# Mutating a minibinder against a YfiR family protein

The starting design is a helical, 67-residue minibinder against a YfiR family protein from Flavobacteriales.

Target: MKRIIQIAIFILFSTGVAWGQGAAGGANLKLKSMFVYNFIKNVEWPSSQKSGDFNVTVLGDKDLYQMMNSTYAGKEINGQKIVFSYVDAYSEVGTAHILYIAPKFSSDLAKYSQKLRKNKTLVVSDKGGLLYDGSVINFVVSNNKLLFEISKSNAELVPLTIGPSLLKMATTVI

Starting binder: MSEKDEEKLKEYKPLLKKLLKNKPANVDELFDLVEKIGDDEDDDDSSFGFRLIIMLQEVFEEHEEEQ

The predicted pose of the binder on its target:
Amino acid sequence: MKRIIQIAIFILFSTGVAWGQGAAGGANLKLKSMFVYNFIKNVEWPSSQKSGDFNVTVLGDKDLYQMMNSTYAGKEINGQKIVFSYVDAYSEVGTAHILYIAPKFSSDLAKYSQKLRKNKTLVVSDKGGLLYDGSVINFVVSNNKLLFEISKSNAELVPLTIGPSLLKMATTVI
Amino acid sequence: MSEKDEEKLKEYKPLLKKLLKNKPANVDELFDLVEKIGDDEDDDDSSFGFRLIIMLQEVFEEHEEEQ
């Protein structure tokens, strides 16, 4: 508390700039970026995935890719450096620890879900119903808040171990 | 979640609201501060980062309502 309170007090006295108007769209991208970063901390991949870079691929949302990359590229978690990539087709997805799928790519997820599972990929989606099509974590809006739901059964098929704290934070676990 | 982490969240919320009220152009700085808080405090409770993100959304919602 002491160090963080001192930082916040310093910001109050040292900044005098008016709020920018572009914050609403950027805020949603930043919130999703922060959630994904915390998913990395609270999911365990198989041992085959615990060496080398930690690869996060963003399918179909260039602005979200740019937000994630500008915020978190090069950070390390558990000895793995986080590397972000952008693709605009499922055929371009390599082996990834996390694949975020923009809503416009939702209808094809079921077609690729077995390949993604074989590659040990945590699929994060952003459209209702996708937990039944192979997604493991799906963003939802509930009571005007960005939250998420989880398929524990899909996680087990990859396999991924979802931390108990992450399960407790989901709006729904199936 | 530890009692310490609940107390920390209760202390952070009014501070974040004050920052947002006094510096409307500081949304990016607010996110940067929240990210640093999450990195510094996460050792005590793995759910802290998620709860902090949810609290930040409460701060934004309450700020909109107070305008």

Binder helix 1 lies along the target's hydrophobic N-terminal segment. Helix 2 sets F31 against target A27, K30, L31 and M34, while its acidic residues meet target lysines. Helix 3 nests F50 among target F35, F39, F148 and nearby residues, then reaches target K145 and L146.

All structures and binding changes here come from computer prediction rather than experiment. Each trial mutates the best binder so far, called the parent sequence.

## The helices and their connecting loops

Problem 1. What follows from L to K at position 20 and E to K at position 29?

Solution. The pair is predicted to diminish binding sharply. Position 20 has no steady contact either way, and binder K29 rests on target I11, which the glutamate only grazed. These contacts do not explain the loss.

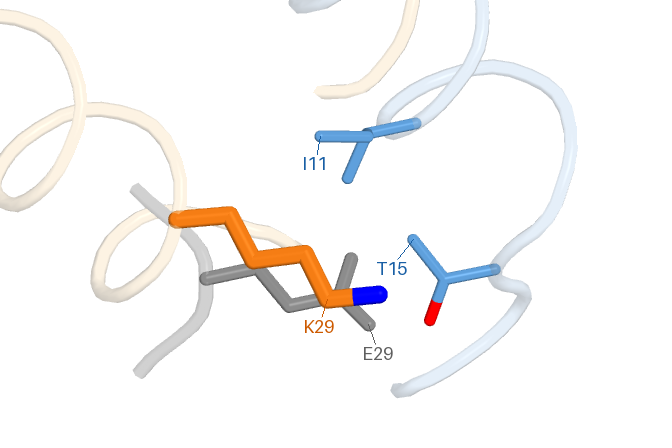
E to K at position 29 near target I11 and T15, with the old side chain gray, the new orange and target residues blue. In every panel, a dashed line is a polar contact in that particular model; the text follows the consensus of the predictions, so the two can differ.

Problem 2. How do K to R at position 23, Q to R at position 57 and E to M at position 61 fare?

Solution. Predicted binding diminishes greatly, and no reliable pose emerges. In the parent sequence, K23 and Q57 hydrogen-bond to the backbones of target T15 and L146, respectively, and E61 pairs with target K145. Methionine cannot form that salt bridge, and arginine may fit poorly.

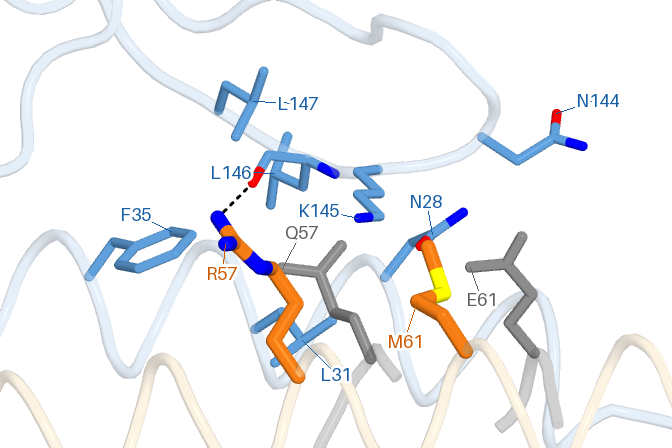
Q to R at position 57 and E to M at position 61, near target L31, K145 and L146.

Problem 3. What about I to G at position 37, G to Q at position 38 and I to Y at position 53?

Solution. These are predicted to diminish binding severely, leaving the placement uncertain. Glycine removes the side chain that met target I4 and may loosen helix 2. Tyrosine could crowd target M34 and F35, where isoleucine fitted.

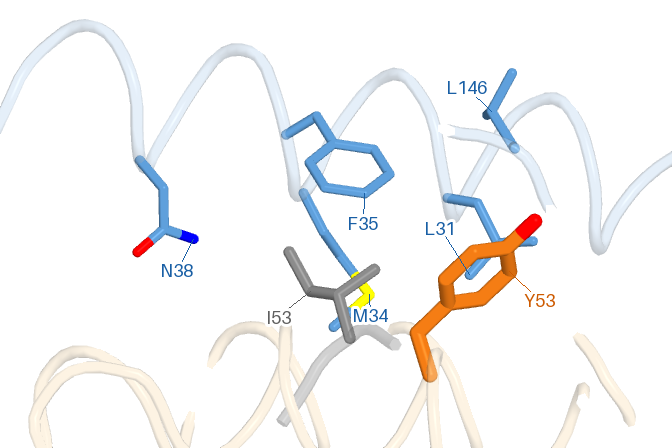
I to Y at position 53, overlaid on the earlier pose near target M34 and F35.

Problem 4. What happens with L to H at position 30 and L to A at position 33?

Solution. The modelled binding diminishes. Position 33 loses target A8, the binder shifts, and its F31 leaves target A27, L31 and M34. Position 30 has no lasting target contact, so it may matter through the binder's own fold.

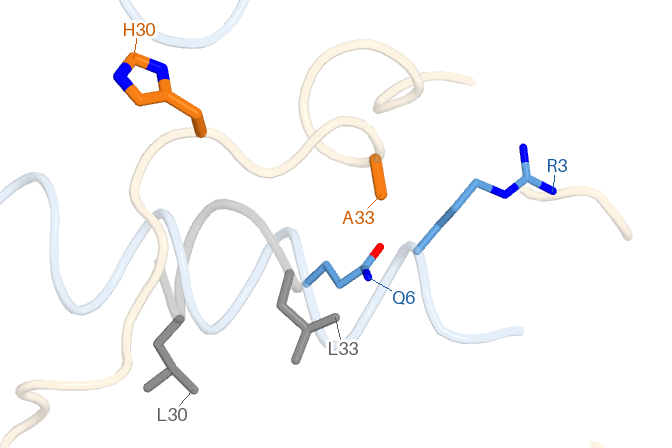
L to H at position 30 and L to A at position 33, overlaid in the new pose near target R3 and Q6.

Problem 5. How does the binder take L to V at position 15, Q to V at position 57 and E to Q at position 61?

Solution. A steep drop in binding is predicted, with no dependable pose. Binder L15 lay against target A8. Valine at 57 cannot supply the side-chain hydrogen bond to target L146, and glutamine at 61 lacks the charge to pair with target K145.

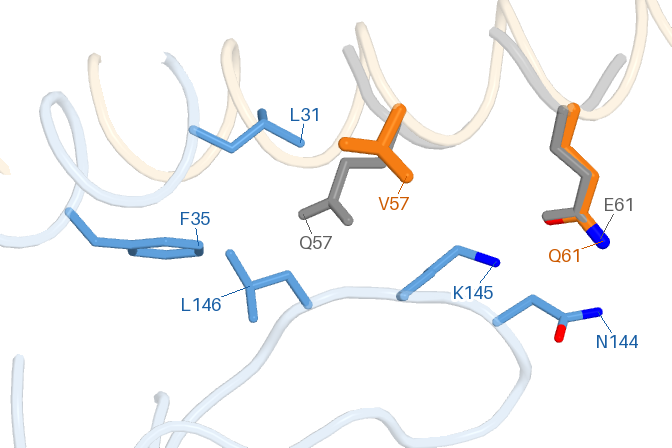
Q to V at position 57 and E to Q at position 61, overlaid on the earlier pose near target K145 and L146.

Problem 6. What do Y to G at position 12, L to N at position 19 and S to G at position 46 do?

Solution. They are predicted to diminish binding. In a shifted pose, position 12 loses target I4, and position 19 trades target L12 for F10. Binder G46 keeps a backbone hydrogen bond to target N42 but lacks serine's bonds to target N42 and S165.

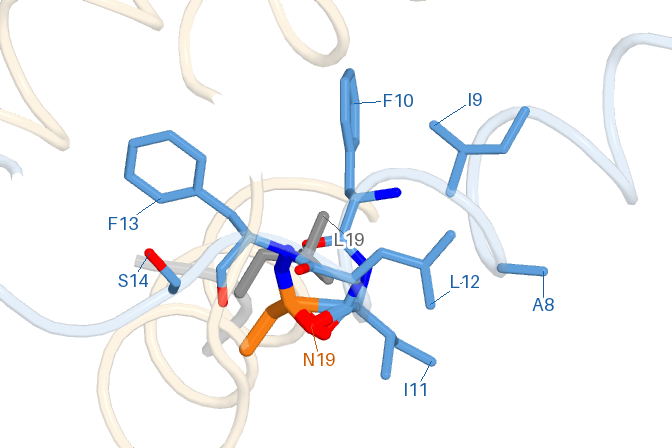
L to N at position 19, near target F10 and L12.

Problem 7. What results from Y to L at position 12, D to V at position 28 and E to Q at position 61?

Solution. Predicted binding holds level, so the parent sequence stays. The pose shifts and position 12 loses target I4, but binder V28 gains target G26 and M67. Binder Q61 replaces the salt bridge with a hydrogen bond to target N144's backbone, suggesting that this charge is dispensable.

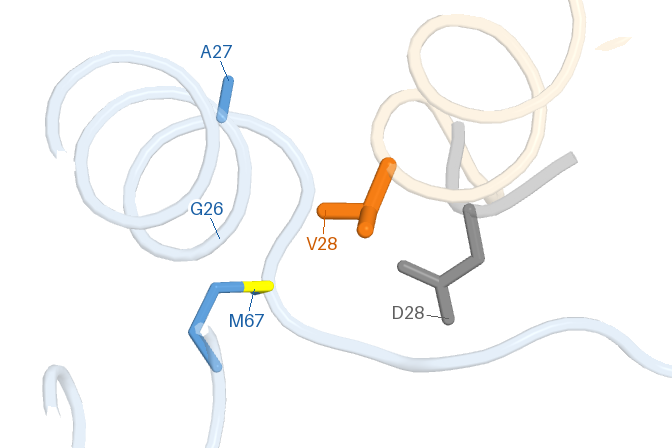
D to V at position 28, near target G26, A27 and M67.

## Contacts with the target's N-terminal region

Problem 8. What is the effect of K to I at position 23 and I to H at position 54?

Solution. Binding is predicted to diminish. Position 23 exchanges target T15 and W19 for L12, losing its hydrogen bond. Position 54 leaves target L147 for M169, and the more polar histidine may suit this greasy surface less well.

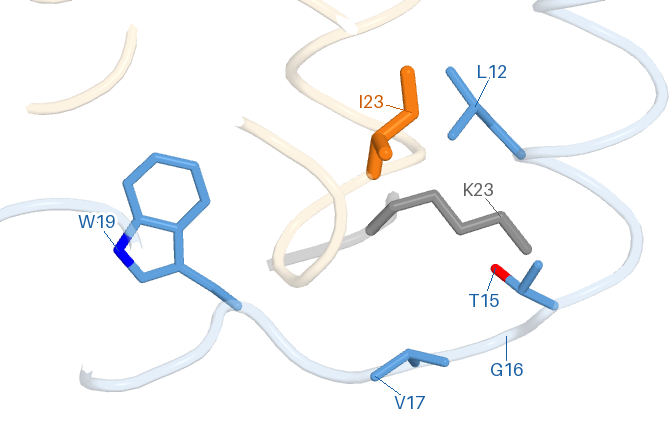
K to I at position 23, near target L12, T15 and W19.

Problem 9. How do K to G at position 23 and V to I at position 27 compare?

Solution. Little change in binding is predicted, and the parent sequence is retained. The pose shifts, binder I27 meets target A23 as valine did, and G23 gives up the lysine's contacts. Those therefore seem expendable, which points tentatively to the histidine in trial 8.

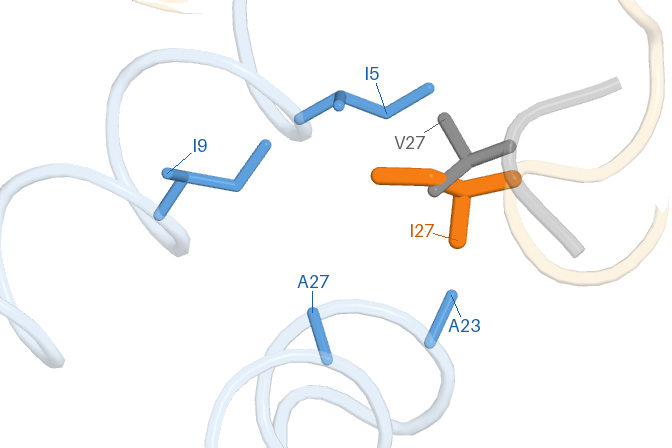
V to I at position 27, overlaid in the new pose near target A23 and A27.

## Helix 2 and the approach to helix 3

Problem 10. What comes of K to E at position 36, D to I at position 40 and S to E at position 47?

Solution. Together they are predicted to boost binding, giving a new parent sequence. As the pose shifts, binder E47 keeps serine's contact with target S165, reaches M169 and forms a salt bridge with K168. That charge pairing plausibly helps, though it is not tested alone. Neither E36 nor I40 of the binder holds a steady contact.

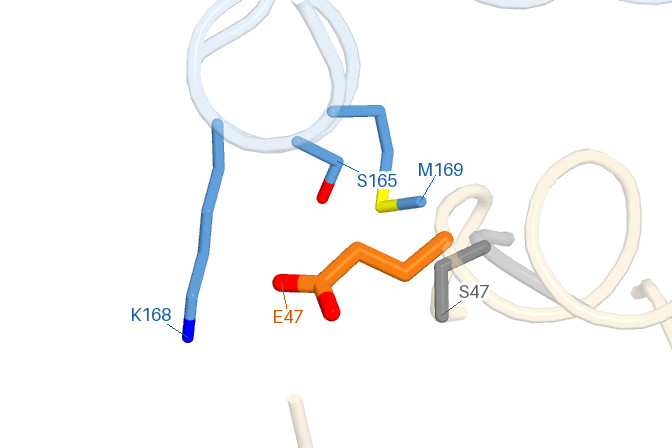
S to E at position 47, near target S165, K168 and M169.

Problem 11. What about L to I at position 15 and E to I at position 35?

Solution. A boost in binding is predicted, and both mutations carry forward. Position 35 gives up its hydrogen bond to target Y72 but stays against M34, a nonpolar neighbour that may prefer isoleucine. Binder I15 just brushes target A8, while the shifted pose brings binder L19 and I40 onto target L12 and I4.

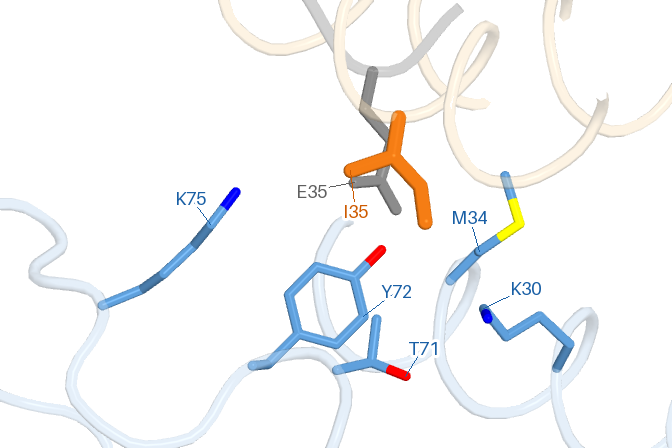
E to I at position 35, near target M34 and Y72.

Problem 12. What follows from E to K at position 6 and S to A at position 46?

Solution. These are expected to diminish binding. Position 6 stays clear of the target, while position 46 loses its backbone hydrogen bond to target N42. Since glycine kept that bond, alanine may alter the loop's shape.

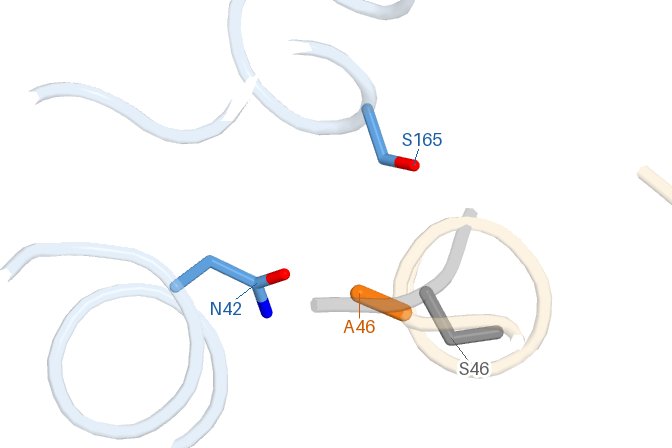
S to A at position 46, near target N42 and S165.

Problem 13. How do Y to K at position 12 and D to L at position 45 fare?

Solution. Computed binding diminishes drastically, without a trustworthy pose. Lysine puts a charge where tyrosine met target M1 and I4. Binder D45 bonded to target S165 through its backbone, which leucine might reposition.

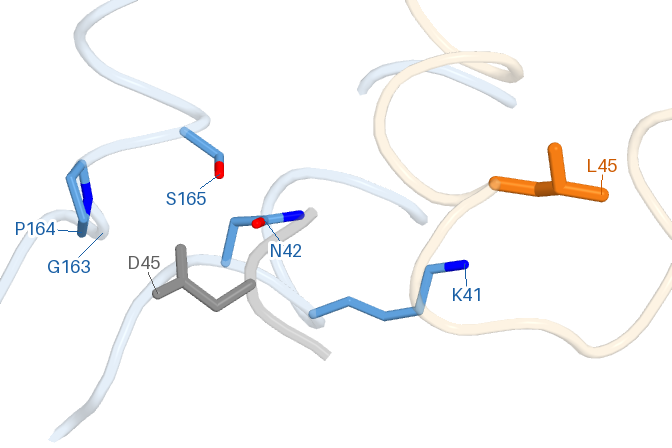
D to L at position 45, overlaid on the earlier pose near target P164 and S165.

## The loops and neighbouring helix faces

Problem 14. What do P to E at position 24 and D to S at position 42 do?

Solution. They are predicted to boost binding and join the parent sequence. Position 24 skims target F13 instead of W19, and position 42 loses its salt bridge with target K41. The contacts leave this gain unexplained.

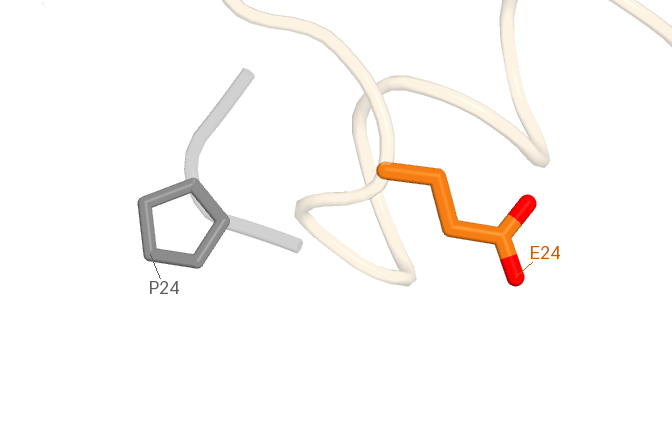
P to E at position 24, overlaid in the new pose, with no target residue close enough to draw.

Problem 15. What happens with E to A at position 11, L to I at position 33 and L to I at position 56?

Solution. Predicted binding is essentially unchanged, and the parent sequence stands. Position 33 keeps target L12 and swaps I9 for A8 and I11, one hydrophobic fit for another. Positions 11 and 56 only graze the target.

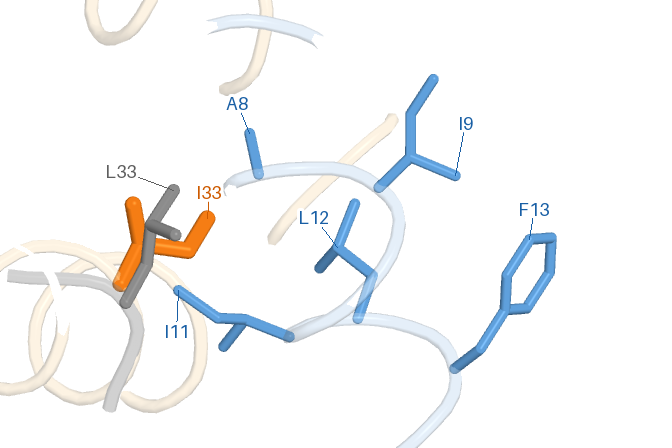
L to I at position 33, near target A8, I9, I11 and L12.

Problem 16. What results from D to E at position 39 and Q to R at position 57?

Solution. The pair is predicted to diminish binding heavily, and no convincing pose remains. Glutamate retains the charge that paired with target K75, so suspicion falls on arginine, long and positive beside target K145. Every variant at 57 loses its pose, though always with other mutations present.

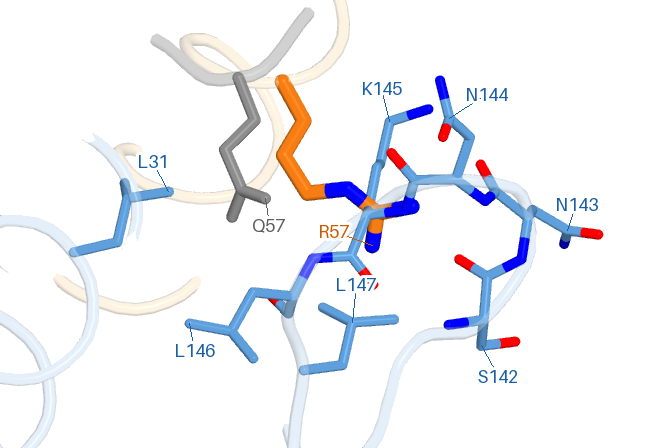
Q to R at position 57, overlaid on the earlier pose near target L31, K145 and L146.

Problem 17. What is the effect of E to D at position 24 and V to L at position 34?

Solution. Despite the conservative chemistry, binding is predicted to diminish greatly. Binder D24 lightly touches target T15, G16 and V17, and L34 still meets target M34. Binder E47 loses its backbone bond to target S165, but the size of the drop has no clear cause.

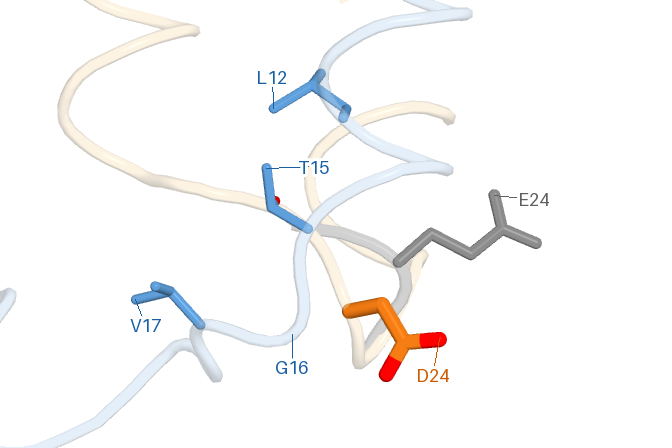
E to D at position 24, near target T15, G16 and V17.

## What the target favors

The best design combines trials 10, 11 and 14. It has a confidently modelled interface and is predicted to bind far better than the start.

Final binder: MSEKDEEKLKEYKPILKKLLKNKEANVDELFDLVIEIGDIESDDDSEFGFRLIIMLQEVFEEHEEEQ

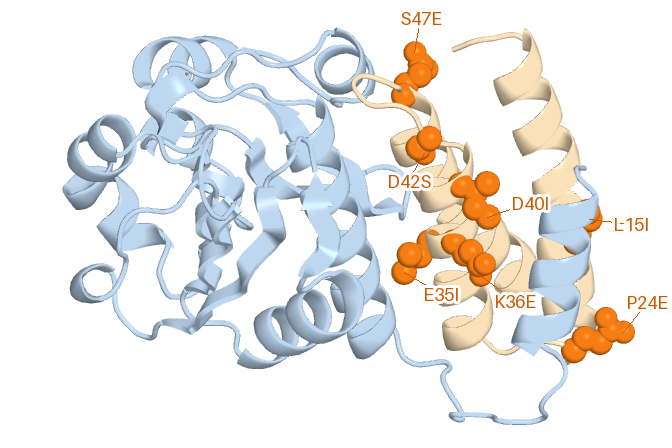
The final complex, with the target pale blue, the binder pale orange and side chains that differ from the start as orange spheres.

The predictions favor a hydrophobic centre: binder F31, V34, I35 and I53 around target M34, I54 on target L147, and F50, itself never mutated, in the aromatic pocket. Nonpolar side chains at binder positions 12, 33 and 37 suit the target's N-terminal helix.

Around this centre, they favor binder Q57 bonding to target L146's backbone, E47 pairing with target K168, and the D45–S46 loop against target N42 and S165. The binder's charges at 23, 42 and 61 appear negotiable.

With the caveat that mutations come in groups, the predictions argue against replacing binder Q57, enlarging positions 34 or 53, stripping side chains from 12, 33 or 37, and disturbing the loop at 45 and 46.